# Shaping a small binder for a bacterial zinc finger protein

The starting design is a 66-residue minibinder that rests two helices and their connecting loop against a bacterial CHC2-type zinc finger domain-containing protein. All binding outcomes are predictions, drawn from complexes that are themselves computed rather than measured.

Target: MGFDRRNLPDAVGYYESEGLKLTGRGKWRTTECKFHGGSDSMRINTDSGAFACMAGCGARGGDVLAYHMAQHGLEFVEAAKALGAWIDDGRPATQHKPTPLSPRQALEVLAVEANLVAIAAANVAHGVVLSQVDLSRVLTASGRITRLVEVFA

Starting binder: DEEEREEMLRLAFRIFAEMKEDFPNDADDIAELMEQYFEEKYPDKNITFIFERDENGELVLIDLKA

This is the structural model for those sequences.
Amino acid sequence: MGFDRRNLPDAVGYYESEGLKLTGRGKWRTTECKFHGGSDSMRINTDSGAFACMAGCGARGGDVLAYHMAQHGLEFVEAAKALGAWIDDGRPATQHKPTPLSPRQALEVLAVEANLVAIAAANVAHGVVLSQVDLSRVLTASGRITRLVEVFA
Amino acid sequence: DEEEREEMLRLAFRIFAEMKEDFPNDADDIAELMEQYFEEKYPDKNITFIFERDENGELVLIDLKA
Repeated sequence: MGFDRRNLPDAVGYYESEGLKLTGRGKWRTTECKFHGGSDSMRINTDSGAFACMAGCGARGGDVLAYHMAQHGLEFVEAAKALGAWIDDGRPATQHKPTPLSPRQALEVLAVEANLVAIAAANVAHGVVLSQVDLSRVLTASGRITRLVEVFA
Repeated sequence: DEEEREEMLRLAFRIFAEMKEDFPNDADDIAELMEQYFEEKYPDKNITFIFERDENGELVLIDLKA
């Protein structure tokens, strides 16, 4: 049980089901931006589901899930369920060995580890020689990031 | 007018930078989309975008002529 990106709906079908009329041709289509009210400022990638408002209102995201979350004010699991991308494989929902972290929790962990690596890099750039303890911690951060990527790959 | 041109250039810089960050494999598409949008939004300005590639081959918006 959990999120499966492969179960996200087709991009064109999804955006049309949200009431958007897609015009133009090719990979990126034109539609209204419901976030600021632009009549023709939103661009939709029909392959990925990515969306971007060319008027600069800040509305953008990498897939239909991100759009659904933003448009309807939903959290990740709620949006994934609404789009049919939260997979129930016929087993009861359990607290059995979960995916170790939700995508949100994984992003929080990644942010912490990435910031630690960035600080270490800044120190090296300013001529600070890392101690063995500091280096070991950086290598641990790298390992944690790698394992998280493998979990969600 | 130069003030108006500078405003459009600042908007284009922001949009292109944001879109490149989020869609790095689509930079050429994003440049084309931005040109289309500005042409539709400002049809009487005859806008031309100037793009170059930096030392890493990345597409960079340099200027806007209006």

The first helix lies along target G56, A52 and R60, the loop covers target W28, A50 and G61, and the second helix runs from target K27 to M54. Residues belong to the binder unless marked as the target's. Each step mutates the parent, the best design so far.

## 1. R14H, L33Q, Y37M, E40W

R14 hydrogen-bonds to the target's G56 backbone, L33 packs against target W28 and R43, Y37 meets target S41, M54 and A55, and E40 sits near the like-charged target D40. What if all four change?

Predicted binding is reduced, and no reliable pose emerges. Lost packing may outweigh any relief from charge repulsion.

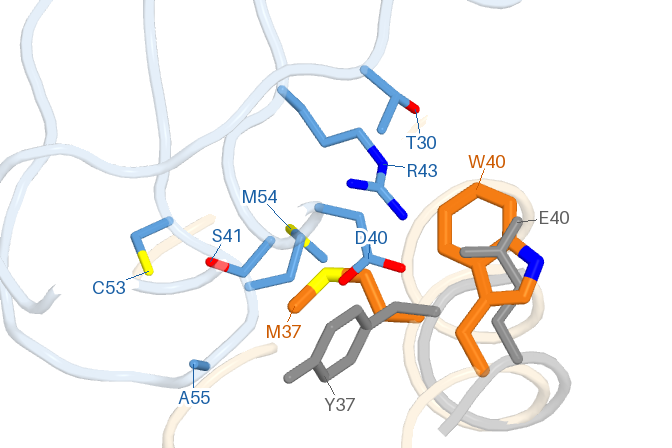
E40W and Y37M near target D40, R43 and M54, with old side chains gray, new ones orange and target residues blue. The close-ups each come from a single predicted structure, whose polar contacts are dashed; the text counts only contacts that most of the models share.

## 2. R14Y, D26Q, Y37G, E40I

D26 forms a salt bridge with target K27 and touches target W28. What comes of neutralizing it while replacing R14, Y37 and E40 differently?

The combination is predicted to weaken binding, and its placement is uncertain. Glycine removes a packing ring and tends to destabilize helices, making it one suspect.

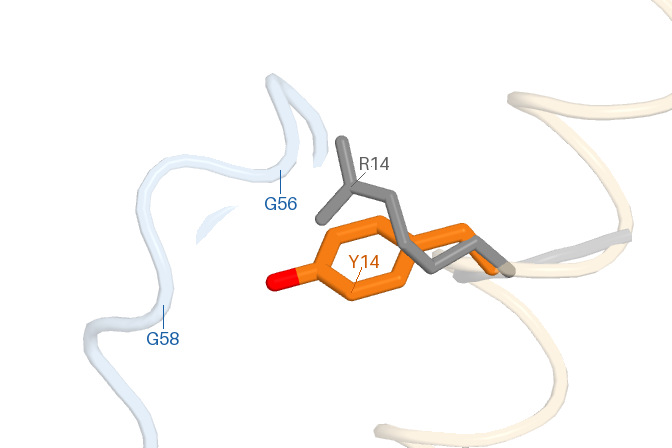
R14Y beside target G56 and G58.

## 3. F23M, D26Q, D28E, E39Q

F23 lies against target W28, A50 and G61, D26 pairs with target K27, and D28 and E39 have no steady partners. How does the interface take these mutations?

Predicted binding is greatly improved, and this becomes the parent. The pose shifts: M23 packs against target A52, while Q26 hydrogen-bonds to target S48 and the G62 backbone. D29 gains hydrogen bonds to target N45 and the W28 backbone, and M19 reaches target M54, although I15, I30 and Y37 each lose a contact. Flexible methionine and a longer polar side chain may let the loop seat better, but neither is tested alone.

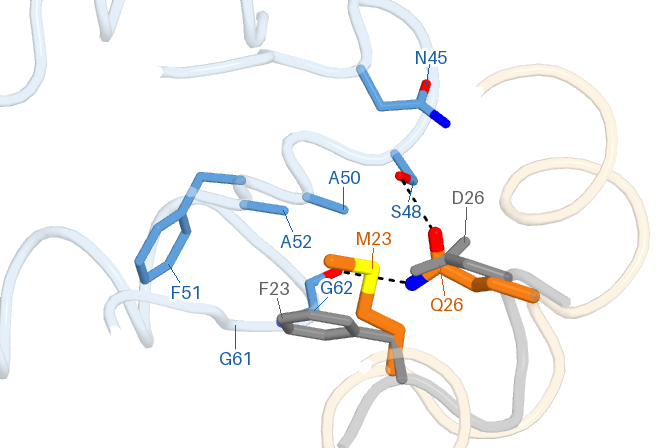
F23M and D26Q among target S48, A50, A52 and G62.

## 4. E18D, L33A

E18 now forms a salt bridge with target R60, and L33 rests on target W28 and R43. Can both be shorter?

The pair is predicted to be very damaging, leaving no dependable pose. Alanine probably cannot cover the surface that leucine does.

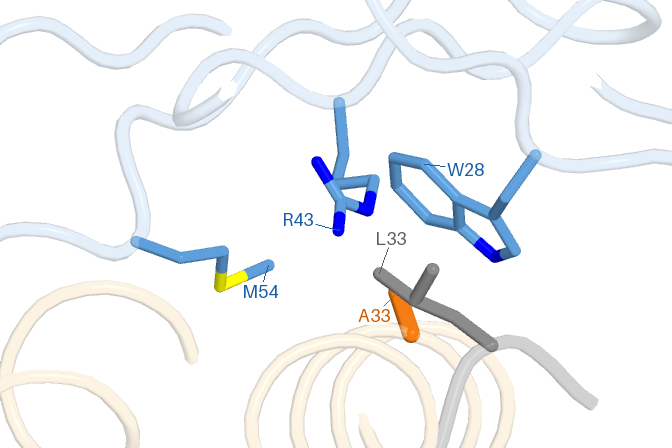
L33A facing target W28, R43 and M54.

## 5. E18Y, D22H, M23Y

E18 and D22 both pair with target R60, while M23 touches target A52. What do three rings do here?

Predicted binding is sharply reduced, with no settled placement. Their combined bulk may keep the binder from approaching closely.

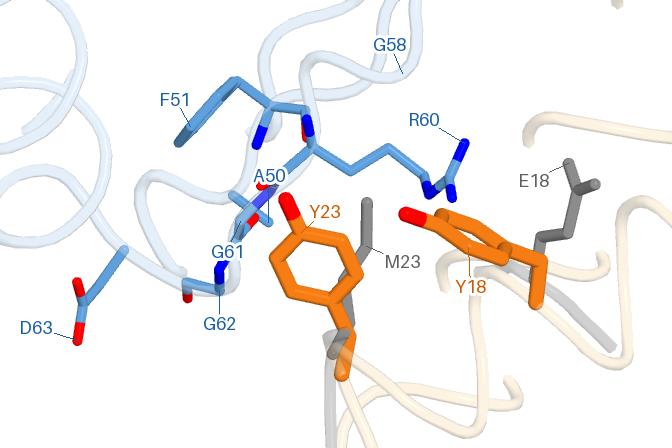
M23Y and E18Y near target A50, R60 and G61.

## 6. I15M, M19I, Q26R

I15 grazes target M54, M19 packs against it, and Q26 bonds to target S48 and G62. What follows from changing all three?

The mutations are predicted to weaken binding greatly, and the pose is unresolved. Branched isoleucine may lack methionine's reach, or arginine may fit the amide's site poorly.

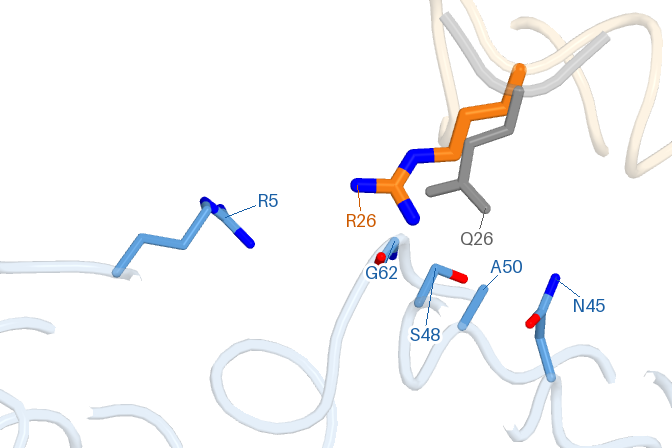
Q26R near target N45, S48 and G62.

## 7. M19D, E32N

M19 contacts target M54, while E32 pairs with target K27 and leans on target W28. Do short polar residues suit these sites?

Predicted binding is much reduced, without a credible pose. Likely costs are a charge placed against nonpolar surface and the loss of a salt bridge.

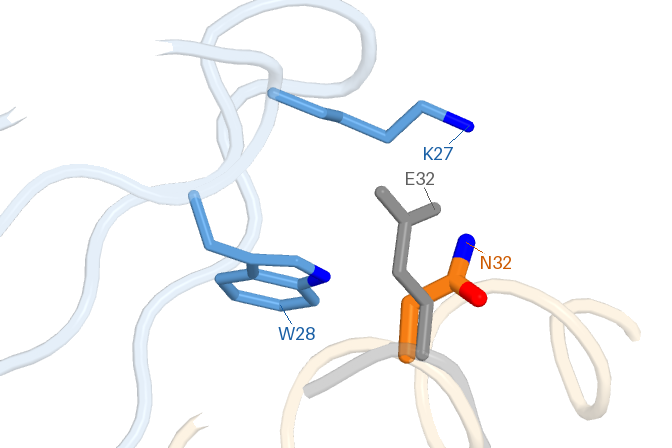
E32N beside target K27 and W28.

## 8. I15V, D22T, D29N, Y37L

I15 and Y37 touch target M54, D22 pairs with target R60, and D29 engages target K27, W28 and N45. How does this set fare?

It is predicted to be highly damaging and cannot be placed reliably. Neutralizing the well-connected D29 or shrinking Y37 could contribute.

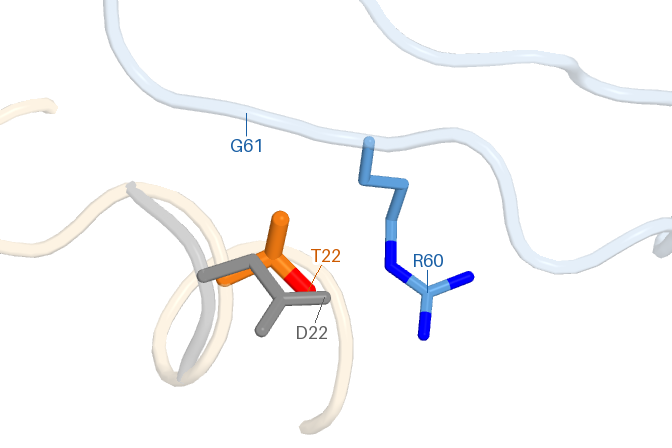
D22T next to target R60 and G61.

## 9. M19L, E32M, E40F

M19 meets target M54, while E32 and E40 form salt bridges with target K27 and R43. Can hydrophobic replacements serve?

Predicted binding is strongly reduced, and no clear pose results. The second helix may need those acids to face the target's positive charges.

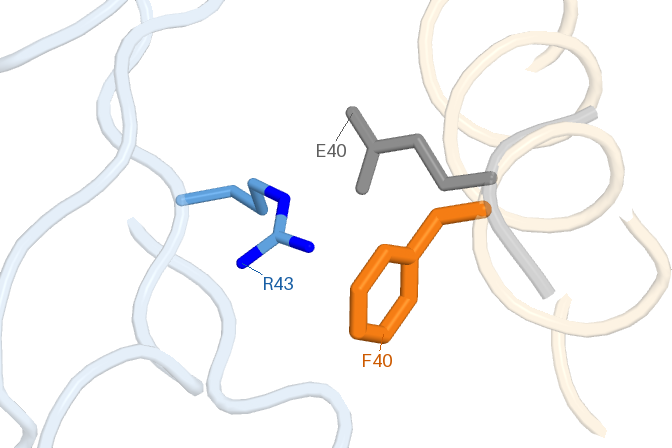
E40F beside target R43.

## 10. M19E, D22E

M19 sits against target M54, and D22 against target R60. What happens with glutamate at both?

The pair is predicted to weaken binding substantially, leaving the pose in doubt. Charge may be unwelcome at 19, and a longer side chain may crowd 22.

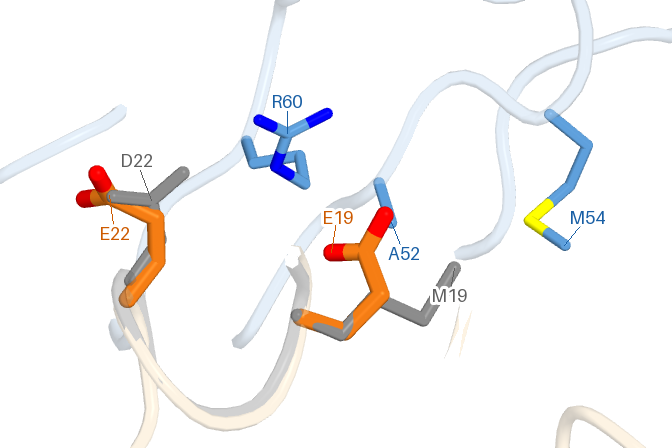
D22E and M19E near target A52, M54 and R60.

## 11. Q26N, E28D, M34I, I62V

Of these residues, only Q26 has steady partners, target S48 and G62. Do such conservative mutations matter?

Predicted binding is reduced. N26 keeps the bond to target G62 but misses target S48, which D29 picks up as the pose shifts. M23 moves from target A52 to G61, and the salt bridges from E18 to target R60 and from D29 to target K27 disappear. The shorter amide may prompt this rearrangement.

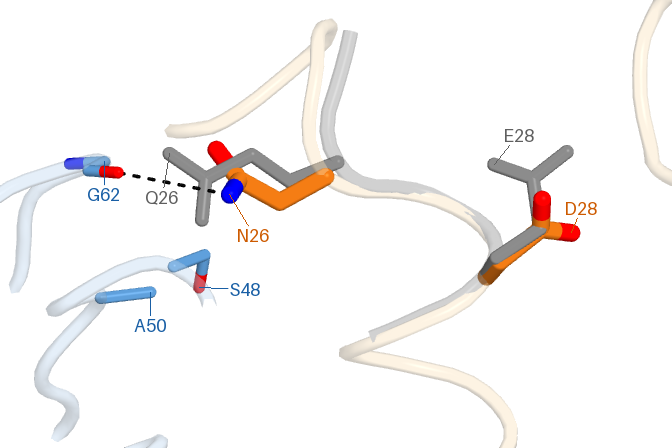
Q26N and E28D, with target S48, A50 and G62.

## 12. F13M, N25D, E35Q

None of these residues steadily touches the target. Can replacing them make a difference?

The set is predicted to be advantageous and becomes the parent. The new residues also lack steady partners, though M23 trades target A52 for G61. The contacts do not explain the gain.

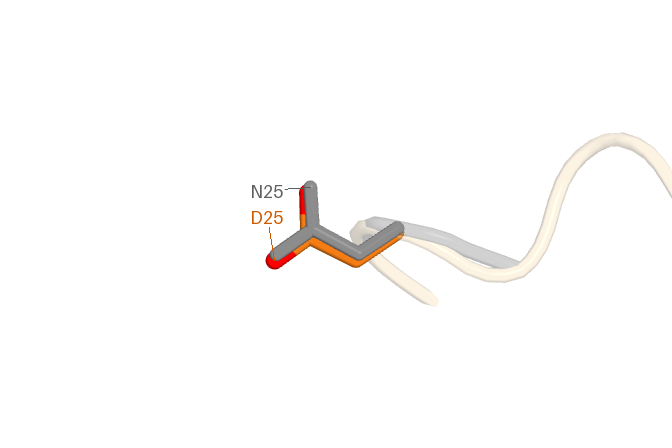
N25D, with no target residue close enough to draw.

## 13. D1G, E6R, D22A

D1 and E6 have no steady target contact, while D22 packs against target R60 and forms a salt bridge with it. What does removing these acids do?

Predicted binding is improved, giving a new parent. A22 still touches target R60 and gains a backbone-to-backbone hydrogen bond with target G62, while M23 returns from target G61 to A52. A small side chain may let the backbones meet, though the other mutations could contribute.

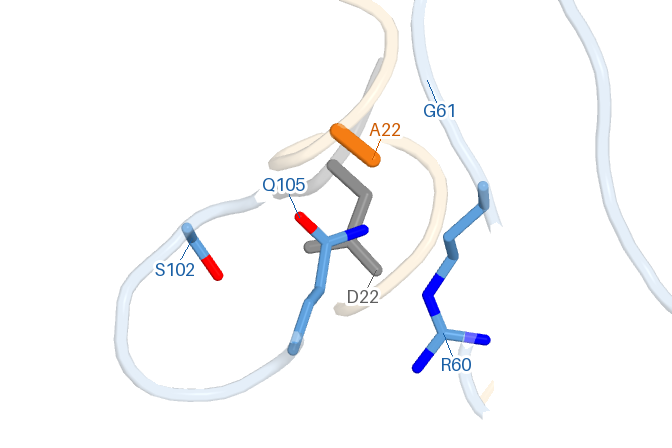
D22A near target R60, G61 and Q105.

## 14. M34Y, Y37V

M34 has no steady partner, whereas Y37 now packs against target M54 and hydrogen-bonds to its backbone. What if the tyrosine changes places?

The move is predicted to be very damaging. V37 still touches target M54 but loses the hydrogen bond, M19 loses its contact there, and Y34 finds no steady partner. Valine is probably too small to support this patch.

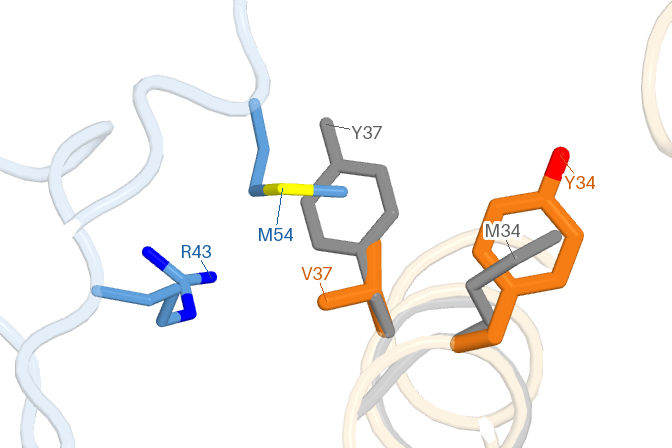
Y37V and M34Y, with target R43 and M54.

## 15. E21N, M23Y, Y37M

E21 brushes target S102, M23 nestles against target A50, A52 and G62, and Y37 holds target M54. How does exchanging methionine and tyrosine work out?

Predicted binding is greatly reduced, with no trustworthy pose. Tyrosine may be too bulky at 23, and methionine may cover less than the ring at 37.

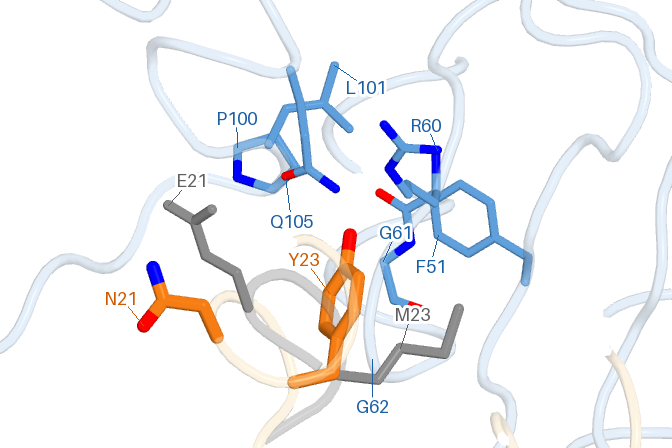
M23Y and E21N near target R60, G62 and Q105.

## 16. I15M, E18N

I15 now lacks a steady contact, while E18 forms salt bridges with target R60 and R104. What is the effect of this pair?

It is predicted to strengthen binding and is kept. M15 just reaches target M54, and N18 packs against target R60 without either salt bridge. The contacts offer no clear explanation.

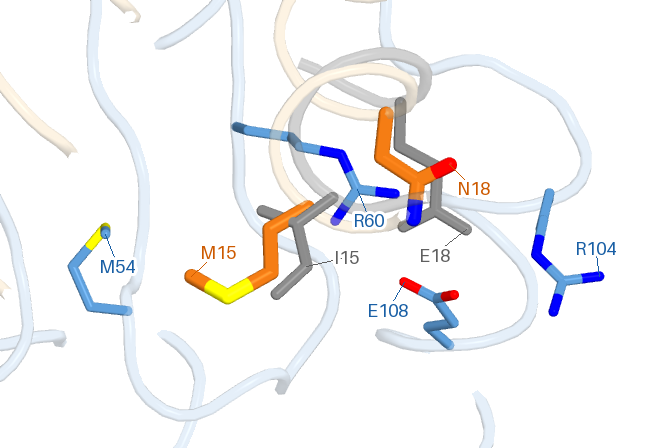
E18N and I15M near target M54, R60 and R104.

## What the target wants

The best design combines steps 3, 12, 13 and 16, and its predicted binding is greatly improved over the start, with a confidently modeled interface.

Final binder: GEEERREMLRLAMRMFANMKEAMPDQAEDIAELMQQYFQEKYPDKNITFIFERDENGELVLIDLKA

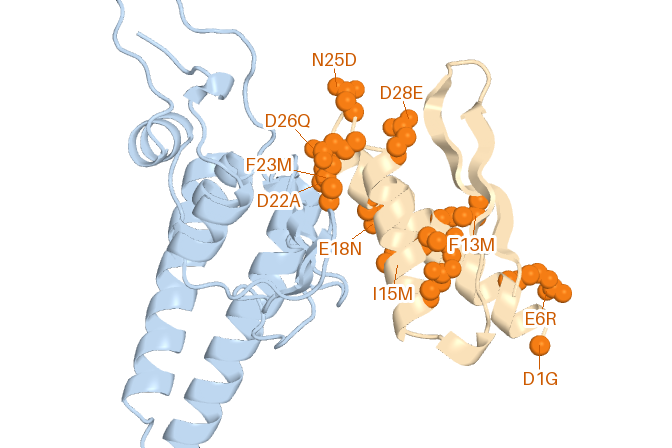
The whole final complex, target pale blue and binder pale orange, with mutated side chains as orange spheres.

Because mutations come in groups, each preference is an inference. The predictions favor a closely fitting loop region: small alanine at 22 beside target R60 and G62, flexible methionine at 23 over target A50 and A52, and glutamine at 26 reaching target S48 and G62.

They also favor M19, L33 and Y37 packed around target M54, with L33 also covering target W28. Acids suit the second helix, where D29 and E32 meet target K27 and E40 meets target R43. Near target R60, neutral N18 and A22 suffice.

The predictions argue against charge at 19, tyrosine at 23, smaller residues at 33 or 37, and removing the second helix's paired acids.